# Substitutions in a nanobody against a bacterial muconolactone isomerase domain

Our target was a bacterial muconolactone isomerase domain-containing protein. The site was a mostly helical surface, where exposed hydrophobic side chains lay beside glutamates and an arginine-bearing loop.

Target sequence: MKFLIAVEPNPARQPPPEQLPQLLRAQADTLRAQLQSGKLDCVYSTGQGAGFGIADAASVEQVWERIAENPFALFWDITVTALGDPIALTEIQVRMVTAAQPVGATSRN

Starting nanobody: QVQLVESGGGLVQVGGSLRLSCVVSGSDFKFAFVGWYRQAPGKRREMVADINSQDFTLYAGSVKGRFTISRDNAKKTSYLQMNNVKPEDTGVYYCRLLSPGEYWGQGTQVTVSS

Predicted structure:
């Protein structure tokens, strides 16, 4: 199952300046290791301290364990969203719309 | 089912010390972020201290240098050591757990006597 992990800086939770070098190094090392191991499919920054990644995990609890490996996460607003398959969903919707407009029902009159 | 139970509150004199405890059950505590929040009557609940799974900490400016948050993963417990307490520290103190849901305890009253 795929999950979207979205993070934004929280202005009320700024890292103490004396911890920042350690936090930045730990973040870089954690993200690199998680990409290499497949714990993250991708990760990108979107500017101004925000970013997102995609995790392939069995549960939201497993996703949280990966988030918790990055000590910088204490200072973020974090959302986790389970992701669906839009192609499969669209094909279901096509069948539903097609069944609601059957050719036989429309042409009988 | 996640449960959080705070203890250690009570009456303390200005300049005194208290130690609050939060015992957590029903979660994988070692990956959780744990926080202490407080609410005085008529005020919003405010962050006091937070600690991540790797012992990095964050403190409100009003308590920095006086309060210390810690955790014991073996006991699934977080502590808030409150030193040199002031009248403005009076309020109900709540433990907050993030893993991945957000959970709150019922709170423990701290009253700083003037």
């Amino acid at each position: 199952m795929k999950f979207l992990i979205a993070v934004e800086p929280n202005p009320a939770r700024q890292p103490p300046p004396e911890q920042l070098p350690q936090l930045l190094r730990a973040q870089a090392d954690t993200l690199r290791a998680q990409l290499q191991s497949g714990k993250l499919d991708c990760v990108y920054s979107t500017g101004q301290g925000a970013g997102f990644g995609i995790a392939d995990a069995a549960s939201v609890e497993q996703v949280w364990e990966r988030i918790a490996e990055n000590p910088f996460a204490l200072f973020w607003d974090i959302t986790v969203t389970a992701l669906g398959d839009p192609i499969a969903l669209t094909e279901i919707q096509v069948r539903m719309v097609t069944a609601a407009q059957p050719v036989g029902a429309t042409s009988r009159n | 089912q996640v449960q959080l139970v705070e203890s250690g509150g009570g009456l303390v004199q200005v300049g005194g010390s208290l130690r609050l405890s939060c015992v957590v059950s029903g979660s994988d505590f070692k990956f959780a972020f744990v926080g202490w929040y407080r609410q005085a009557p008529g005020k919003r609940r405010e962050m006091v201290a937070d600690i991540n799974s790797q012992d990095f900490t964050l403190y409100a400016g009003s308590v920095k240098g006086r309060f210390t948050i810690s955790r014991d993963n073996a006991k699934k417990t977080s502590y808030l050591q409150m030193n040199n307490v002031k009248p403005e520290d009076t309020g109900v103190y709540y433990c907050r757990l993030l893993s991945p849901g957000e959970y709150w305890g019922q709170g423990t009253q701290v009253t700083v006597s003037s």

We made and tested none of these binders, so every structure and binding effect is a prediction. Numbering runs sequentially along each chain, without an antibody scheme. Substitutions were always in the nanobody, and each candidate was built on and compared with the baseline, the best design up to then.

## Candidate 1

Phe33→Tyr/Leu98→Val, in CDR1 and CDR3, was predicted to destabilize the complex greatly. Phe33 had rested against target Trp64, Ala68, Ala73 and Leu74, and Leu98 against the same tryptophan. No reliable binding geometry emerged. Either adding a hydroxyl to this hydrophobic patch or shortening the leucine could have been responsible.

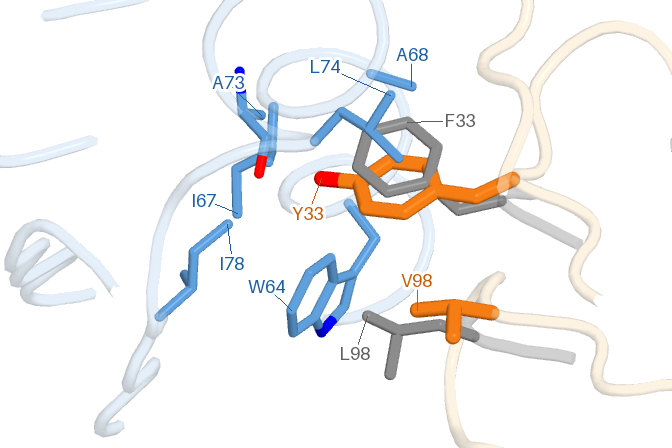
Phe33→Tyr/Leu98→Val near target Trp64, Ala68 and Leu74, with old side chains gray, new ones orange and target residues blue. In every panel, a dashed line is a polar contact in that particular model; the text follows the consensus of the predictions, so the two can differ.

## Candidate 2

With Asn52→Met/Pro100→Leu, in CDR2 and CDR3, the modelled interaction got much weaker. Asn52 had hydrogen-bonded to the backbone of target Pro71, a role methionine's side chain cannot fill, while Pro100 had touched target Val60, Glu61 and Trp64. The variant's placement was uncertain, and the two effects could not be separated.

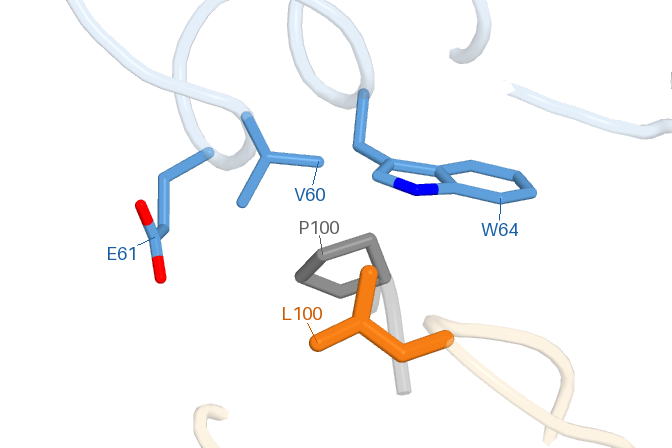
Pro100→Leu beside target Val60, Glu61 and Trp64.

## Candidate 3

Ser53→Tyr/Leu58→Val, both in CDR2, was computed to be unfavorable. Tyrosine lost the serine's hydrogen bond to the backbone of target Ala68 and found no stable partner. Valine kept target Phe75 but traded Arg13 for Pro16 and Leu74. Binder Asn52 also lost its hydrogen bond, suggesting a wider disturbance of the loop.

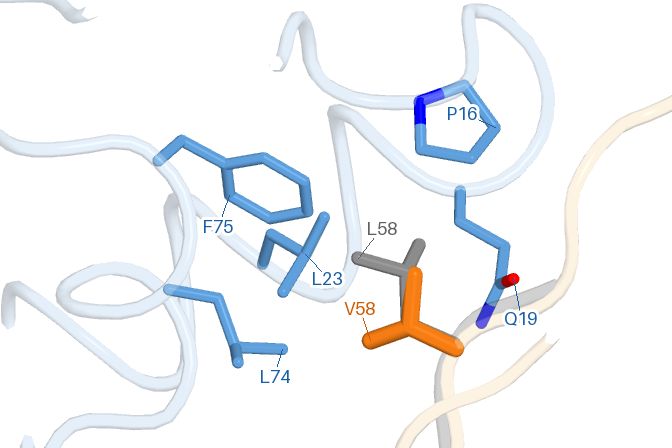
Leu58→Val near target Pro16, Leu74 and Phe75, with the old binder laid onto the new pose.

## Candidate 4

Phe33→Val alone was predicted to destabilize the complex severely. No convincing arrangement of the chains remained. Valine is hydrophobic, but it may have been too short to cover the target surface around Ala68 and Leu74.

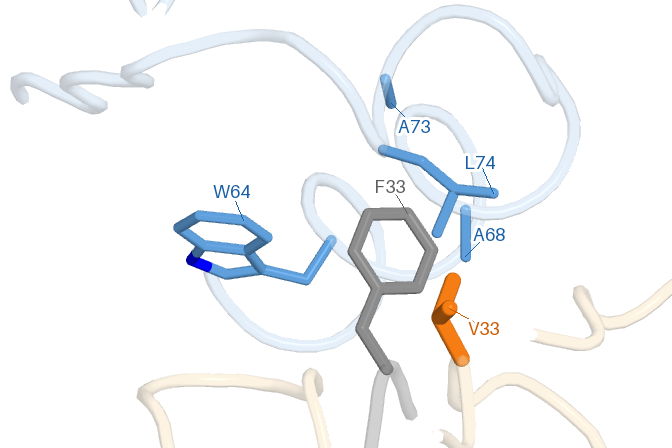
Phe33→Val facing target Trp64, Ala68, Ala73 and Leu74.

## Candidate 5

Phe31→Met/Asp50→Tyr, in CDR1 and CDR2, came out as strongly unfavorable in the calculation. Phe31 had lain against target Glu65 and Ala68, and Asp50 had formed a salt bridge with target Arg13. Replacing that charge with a bulky ring was a plausible cause, but the variant could not be placed well enough to tell.

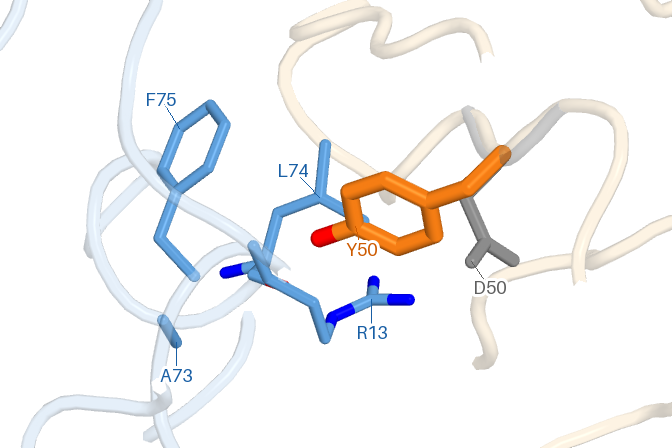
Asp50→Tyr near target Arg13 and Leu74, with the variant laid onto the earlier pose.

## Candidate 6

For Asn52→Tyr/Pro100→Ile, the modelled interaction again became far weaker. The model did not settle on a binding mode. Tyrosine may have fitted poorly where the compact amide had met target Pro71 and Leu74, although the CDR3 change could also have contributed.

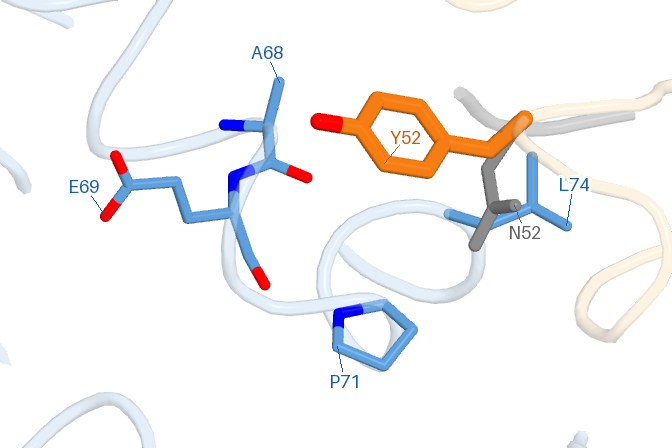
Asn52→Tyr near target Ala68, Pro71 and Leu74, with the variant laid onto the earlier pose.

## Candidate 7

Gln54→Lys/Pro100→Leu, in CDR2 and CDR3, was predicted to stabilize the complex and became the baseline. Lysine gave up glutamine's hydrogen bonds to the backbone of target Ala68 and Glu69 but lay against Glu69, a plausible charge match. Leucine touched target Val60 and Trp64.

The nanobody shifted, and its Asn52 now bonded to the Ala68 and Glu69 backbone, while its Asp50 salt bridge was lost. Neither substitution could be credited alone, but tolerance of Leu100 here pointed to Met52 as the likelier problem in candidate 2.

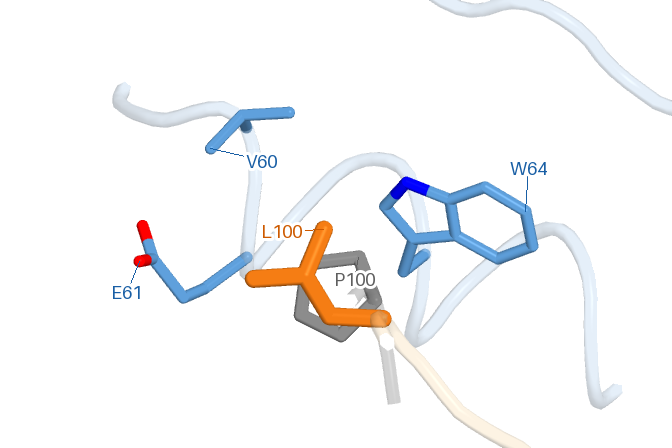
Pro100→Leu against target Val60, Glu61 and Trp64.

## Candidate 8

With Phe31→Lys/Leu100→Val, the modelled interaction got stronger, and we carried both forward. Phenylalanine had merely touched target Glu65, whereas lysine added a salt bridge, a likely contributor to the gain. Valine stayed on target Trp64 and exchanged Val60 for Glu61. Binder Ser53 also gained a main-chain hydrogen bond with target Ala68.

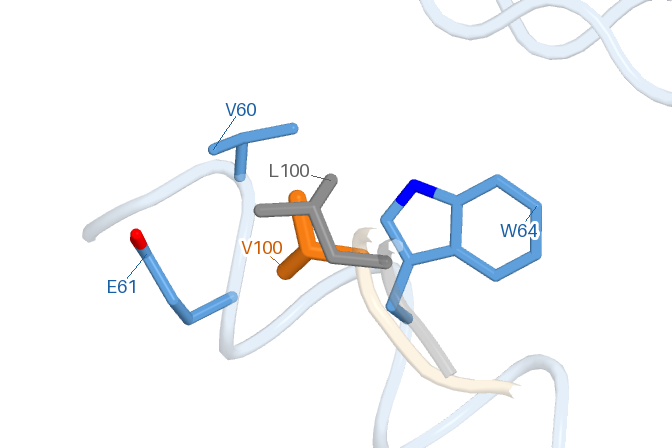
Leu100→Val beside target Val60, Glu61 and Trp64.

## Candidate 9

Ser53→Val/Val100→Asn was predicted to destabilize the complex. Valine still touched target Ala68 and Glu69 but lost the serine's hydrogen bonds to their backbone. Asn100 gained a hydrogen bond to target Trp64 and lost contact with Glu61. That new bond apparently did not repay the losses.

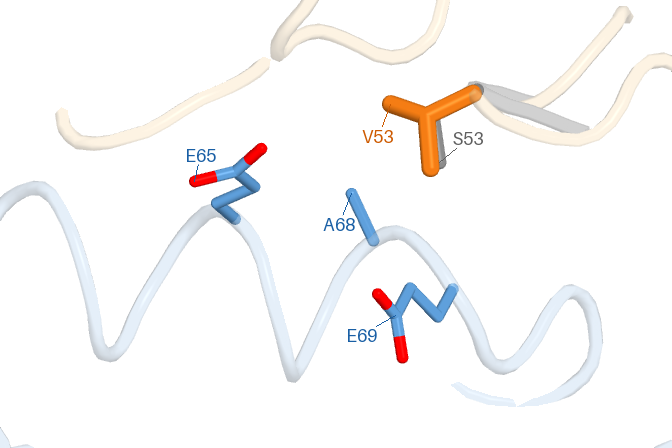
Ser53→Val near target Glu65, Ala68 and Glu69.

## Candidate 10

Phe56→Trp/Ser99→Asn, in CDR2 and CDR3, was computed to be unfavorable. The larger ring kept target Gln22 and Pro71 but lost Leu23 and Ala26, and binder Thr57 lost its backbone hydrogen bond to target Gln19. Position 99 only grazed target Trp64 before and after, so a poorer ring fit seemed the likelier explanation.

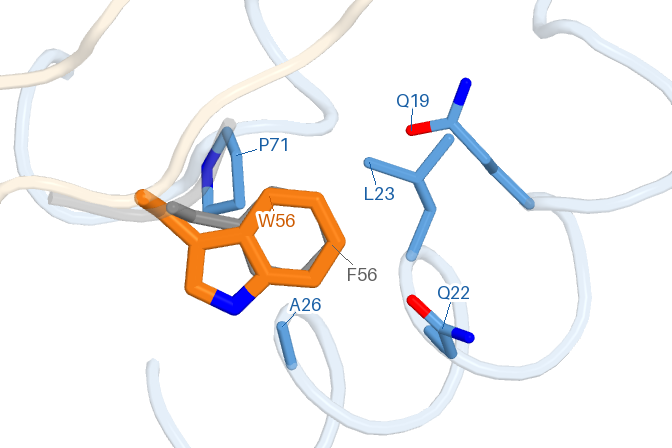
Phe56→Trp among target Gln22, Leu23, Ala26 and Pro71.

## Candidate 11

Lys54→His/Ser99→Val made the modelled interaction much weaker. No dependable pose was found. Histidine would largely remove the positive charge beside target Glu69, and valine might have altered CDR3's shape, but the contacts did not explain so large a drop.

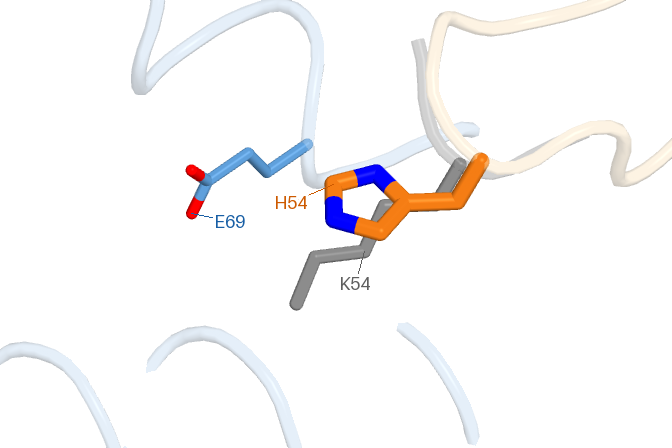
Lys54→His beside target Glu69, with the variant laid onto the earlier pose.

## Candidate 12

Asn52→Leu/Tyr59→Lys, both in CDR2, was predicted to be highly destabilizing. The chains found no trustworthy fit. Leucine resembles asparagine in size but cannot replace its hydrogen bonds to the backbone of target Ala68 and Glu69. Tyr59 had bonded to target Gln19 through its main chain, which lysine could in principle preserve.

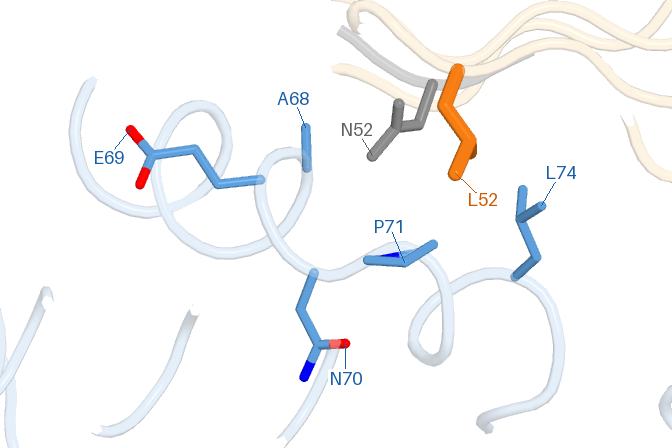
Asn52→Leu near target Ala68, Glu69 and Pro71.

## Candidate 13

Arg96→Ser/Leu98→Gly, both in CDR3, was computed to be very unfavorable. Arg96 had sat near the like-charged target Arg13, and Leu98 had only brushed target Trp64 and Leu74. Those contacts hardly explained why the variant could not be placed. Perhaps these side chains supported the loop itself.

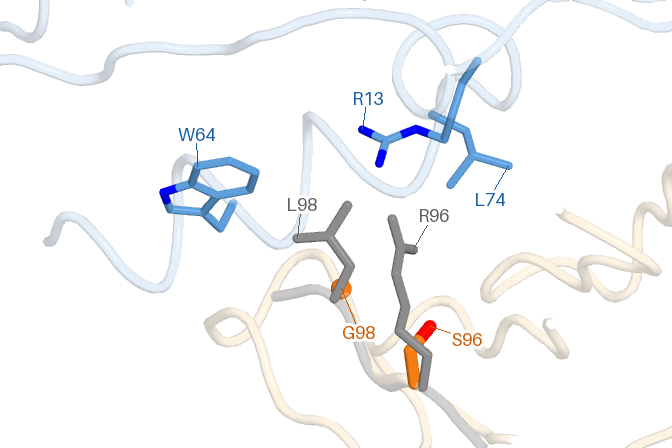
Arg96→Ser/Leu98→Gly near target Arg13, Trp64 and Leu74, with the variant laid onto the earlier pose.

## Candidate 14

Leu58→Tyr/Tyr59→Gly, in CDR2, left the modelled interaction about the same, and the baseline stayed. Tyr58 kept target Leu23 and Phe75, reached Leu74 and hydrogen-bonded to the Pro71 backbone. Glycine preserved the main-chain bond to target Gln19. Lost packing by binder Phe33 and Phe56 may have offset the gains.

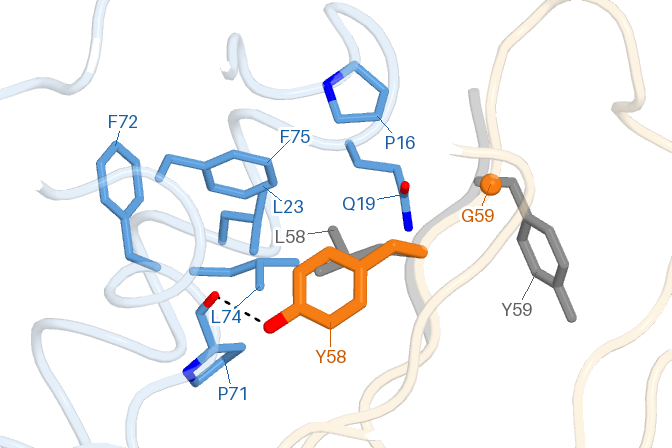
Leu58→Tyr/Tyr59→Gly near target Gln19, Leu23, Pro71 and Phe75.

## Candidate 15

Phe33→Asn was predicted to destabilize the complex sharply. The ring had covered target Ala68, Pro71, Ala73 and Leu74, and without it the binding geometry was unresolved. A small polar amide was probably a poor partner for these nonpolar side chains.

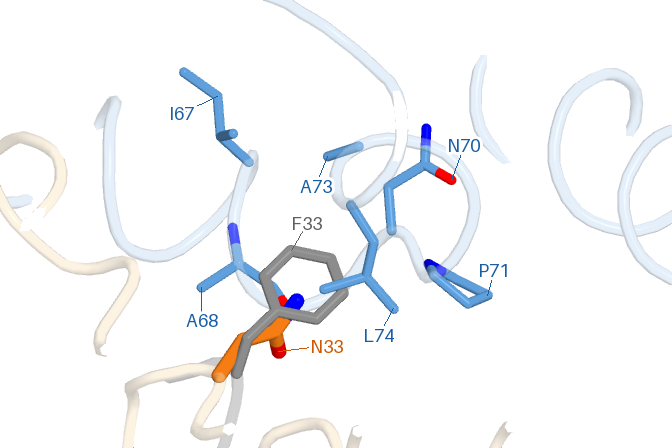
Phe33→Asn facing target Ala68, Pro71, Ala73 and Leu74.

## Candidate 16

Phe33→Ile was computed to be favorable and became the baseline. Isoleucine kept target Ala68 and Leu74 while releasing Pro71 and Ala73. The nanobody shifted, restoring the salt bridge from its Asp50 to target Arg13 and adding a hydrogen bond from framework Tyr37 to that arginine, although Asn52 lost its bond to target Glu69.

Isoleucine may have supplied enough hydrophobic bulk while permitting this repositioning. Valine, just one carbon smaller, had fared very differently, though on another baseline.

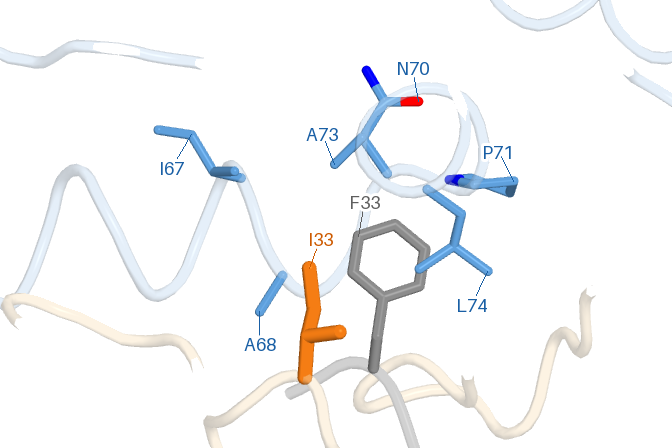
Phe33→Ile facing target Ala68, Pro71, Ala73 and Leu74.

## Candidate 17

With Lys31→Tyr/Asn52→Ala, the modelled interaction weakened drastically. No credible pose remained. The pair removed both the charge that met target Glu65 and the amide that bonded to the backbone of target Ala68, and either loss could have mattered.

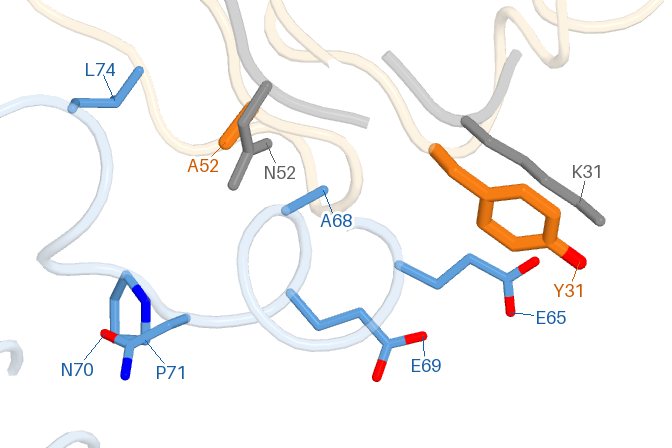
Lys31→Tyr/Asn52→Ala near target Glu65, Ala68 and Leu74.

## Candidate 18

Phe56→Leu, in CDR2, was predicted to be strongly destabilizing. Leucine retained target Pro71 and Leu74 but no longer reached Leu23 or Phe75, and binder Asn52 lost its hydrogen bond to target Ala68. Phenylalanine appeared to span this patch better than either the smaller leucine or the larger tryptophan.

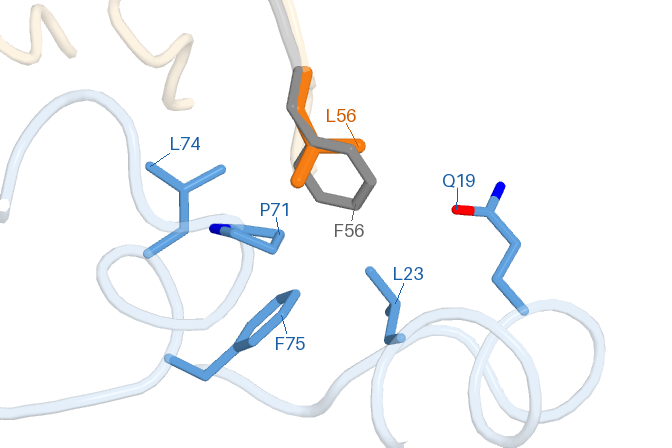
Phe56→Leu among target Leu23, Pro71, Leu74 and Phe75.

## Candidate 19

Asp28→Thr/Ser53→Thr, in CDR1 and CDR2, was computed to be roughly neutral and was not kept. Position 28 had no lasting target contact either way. Threonine at 53 preserved the hydrogen bonds to target Ala68, consistent with its retained hydroxyl. It lost the bond to the target's Glu69 backbone, but binder Asn52 gained one there.

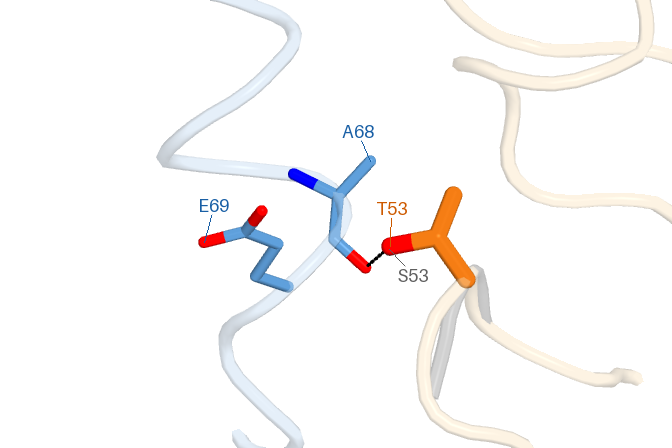
Ser53→Thr beside target Ala68 and Glu69.

## What the predictions favored

The best design was candidate 16, carrying Phe31→Lys/Phe33→Ile/Gln54→Lys/Pro100→Val. Its interface was confidently modelled, and it was predicted to bind far better than the starting nanobody.

Final nanobody: QVQLVESGGGLVQVGGSLRLSCVVSGSDFKKAIVGWYRQAPGKRREMVADINSKDFTLYAGSVKGRFTISRDNAKKTSYLQMNNVKPEDTGVYYCRLLSVGEYWGQGTQVTVSS

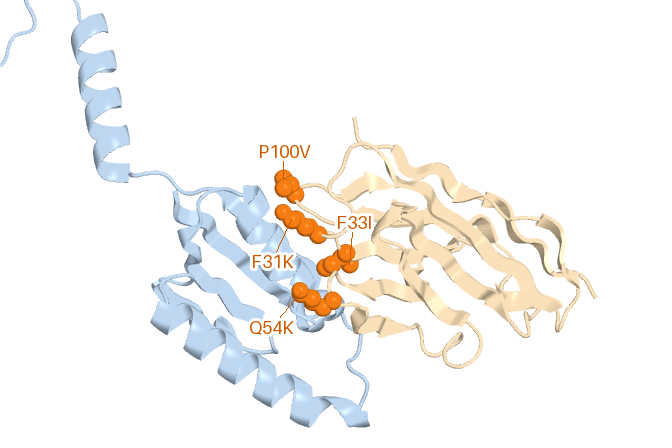
The final complex, with the target pale blue, the binder pale orange and side chains that differ from the start as orange spheres.

The predictions favored hydrophobic side chains of well-matched size: binder Ile33 on target Ala68 and Leu74, Phe56 across Leu23, Pro71, Leu74 and Phe75, Leu58 beside Phe75, and Leu98 and Val100 on Trp64. The target's backbone at Ala68 and Glu69 suited small hydrogen-bonding partners, namely Asn52 and serine or threonine at 53.

Complementary charges completed the modelled interface. Binder Lys31 and Lys54 faced target Glu65 and Glu69, framework Lys64 paired with target Glu18, and binder Asp50 and Tyr37 held target Arg13.

The clearest things to avoid, from single substitutions, were valine or asparagine at 33 and leucine at 56. Paired substitutions also argued, less directly, against replacing Asn52, losing the small hydroxyl side chain at 53, or trimming Arg96 and Leu98 together.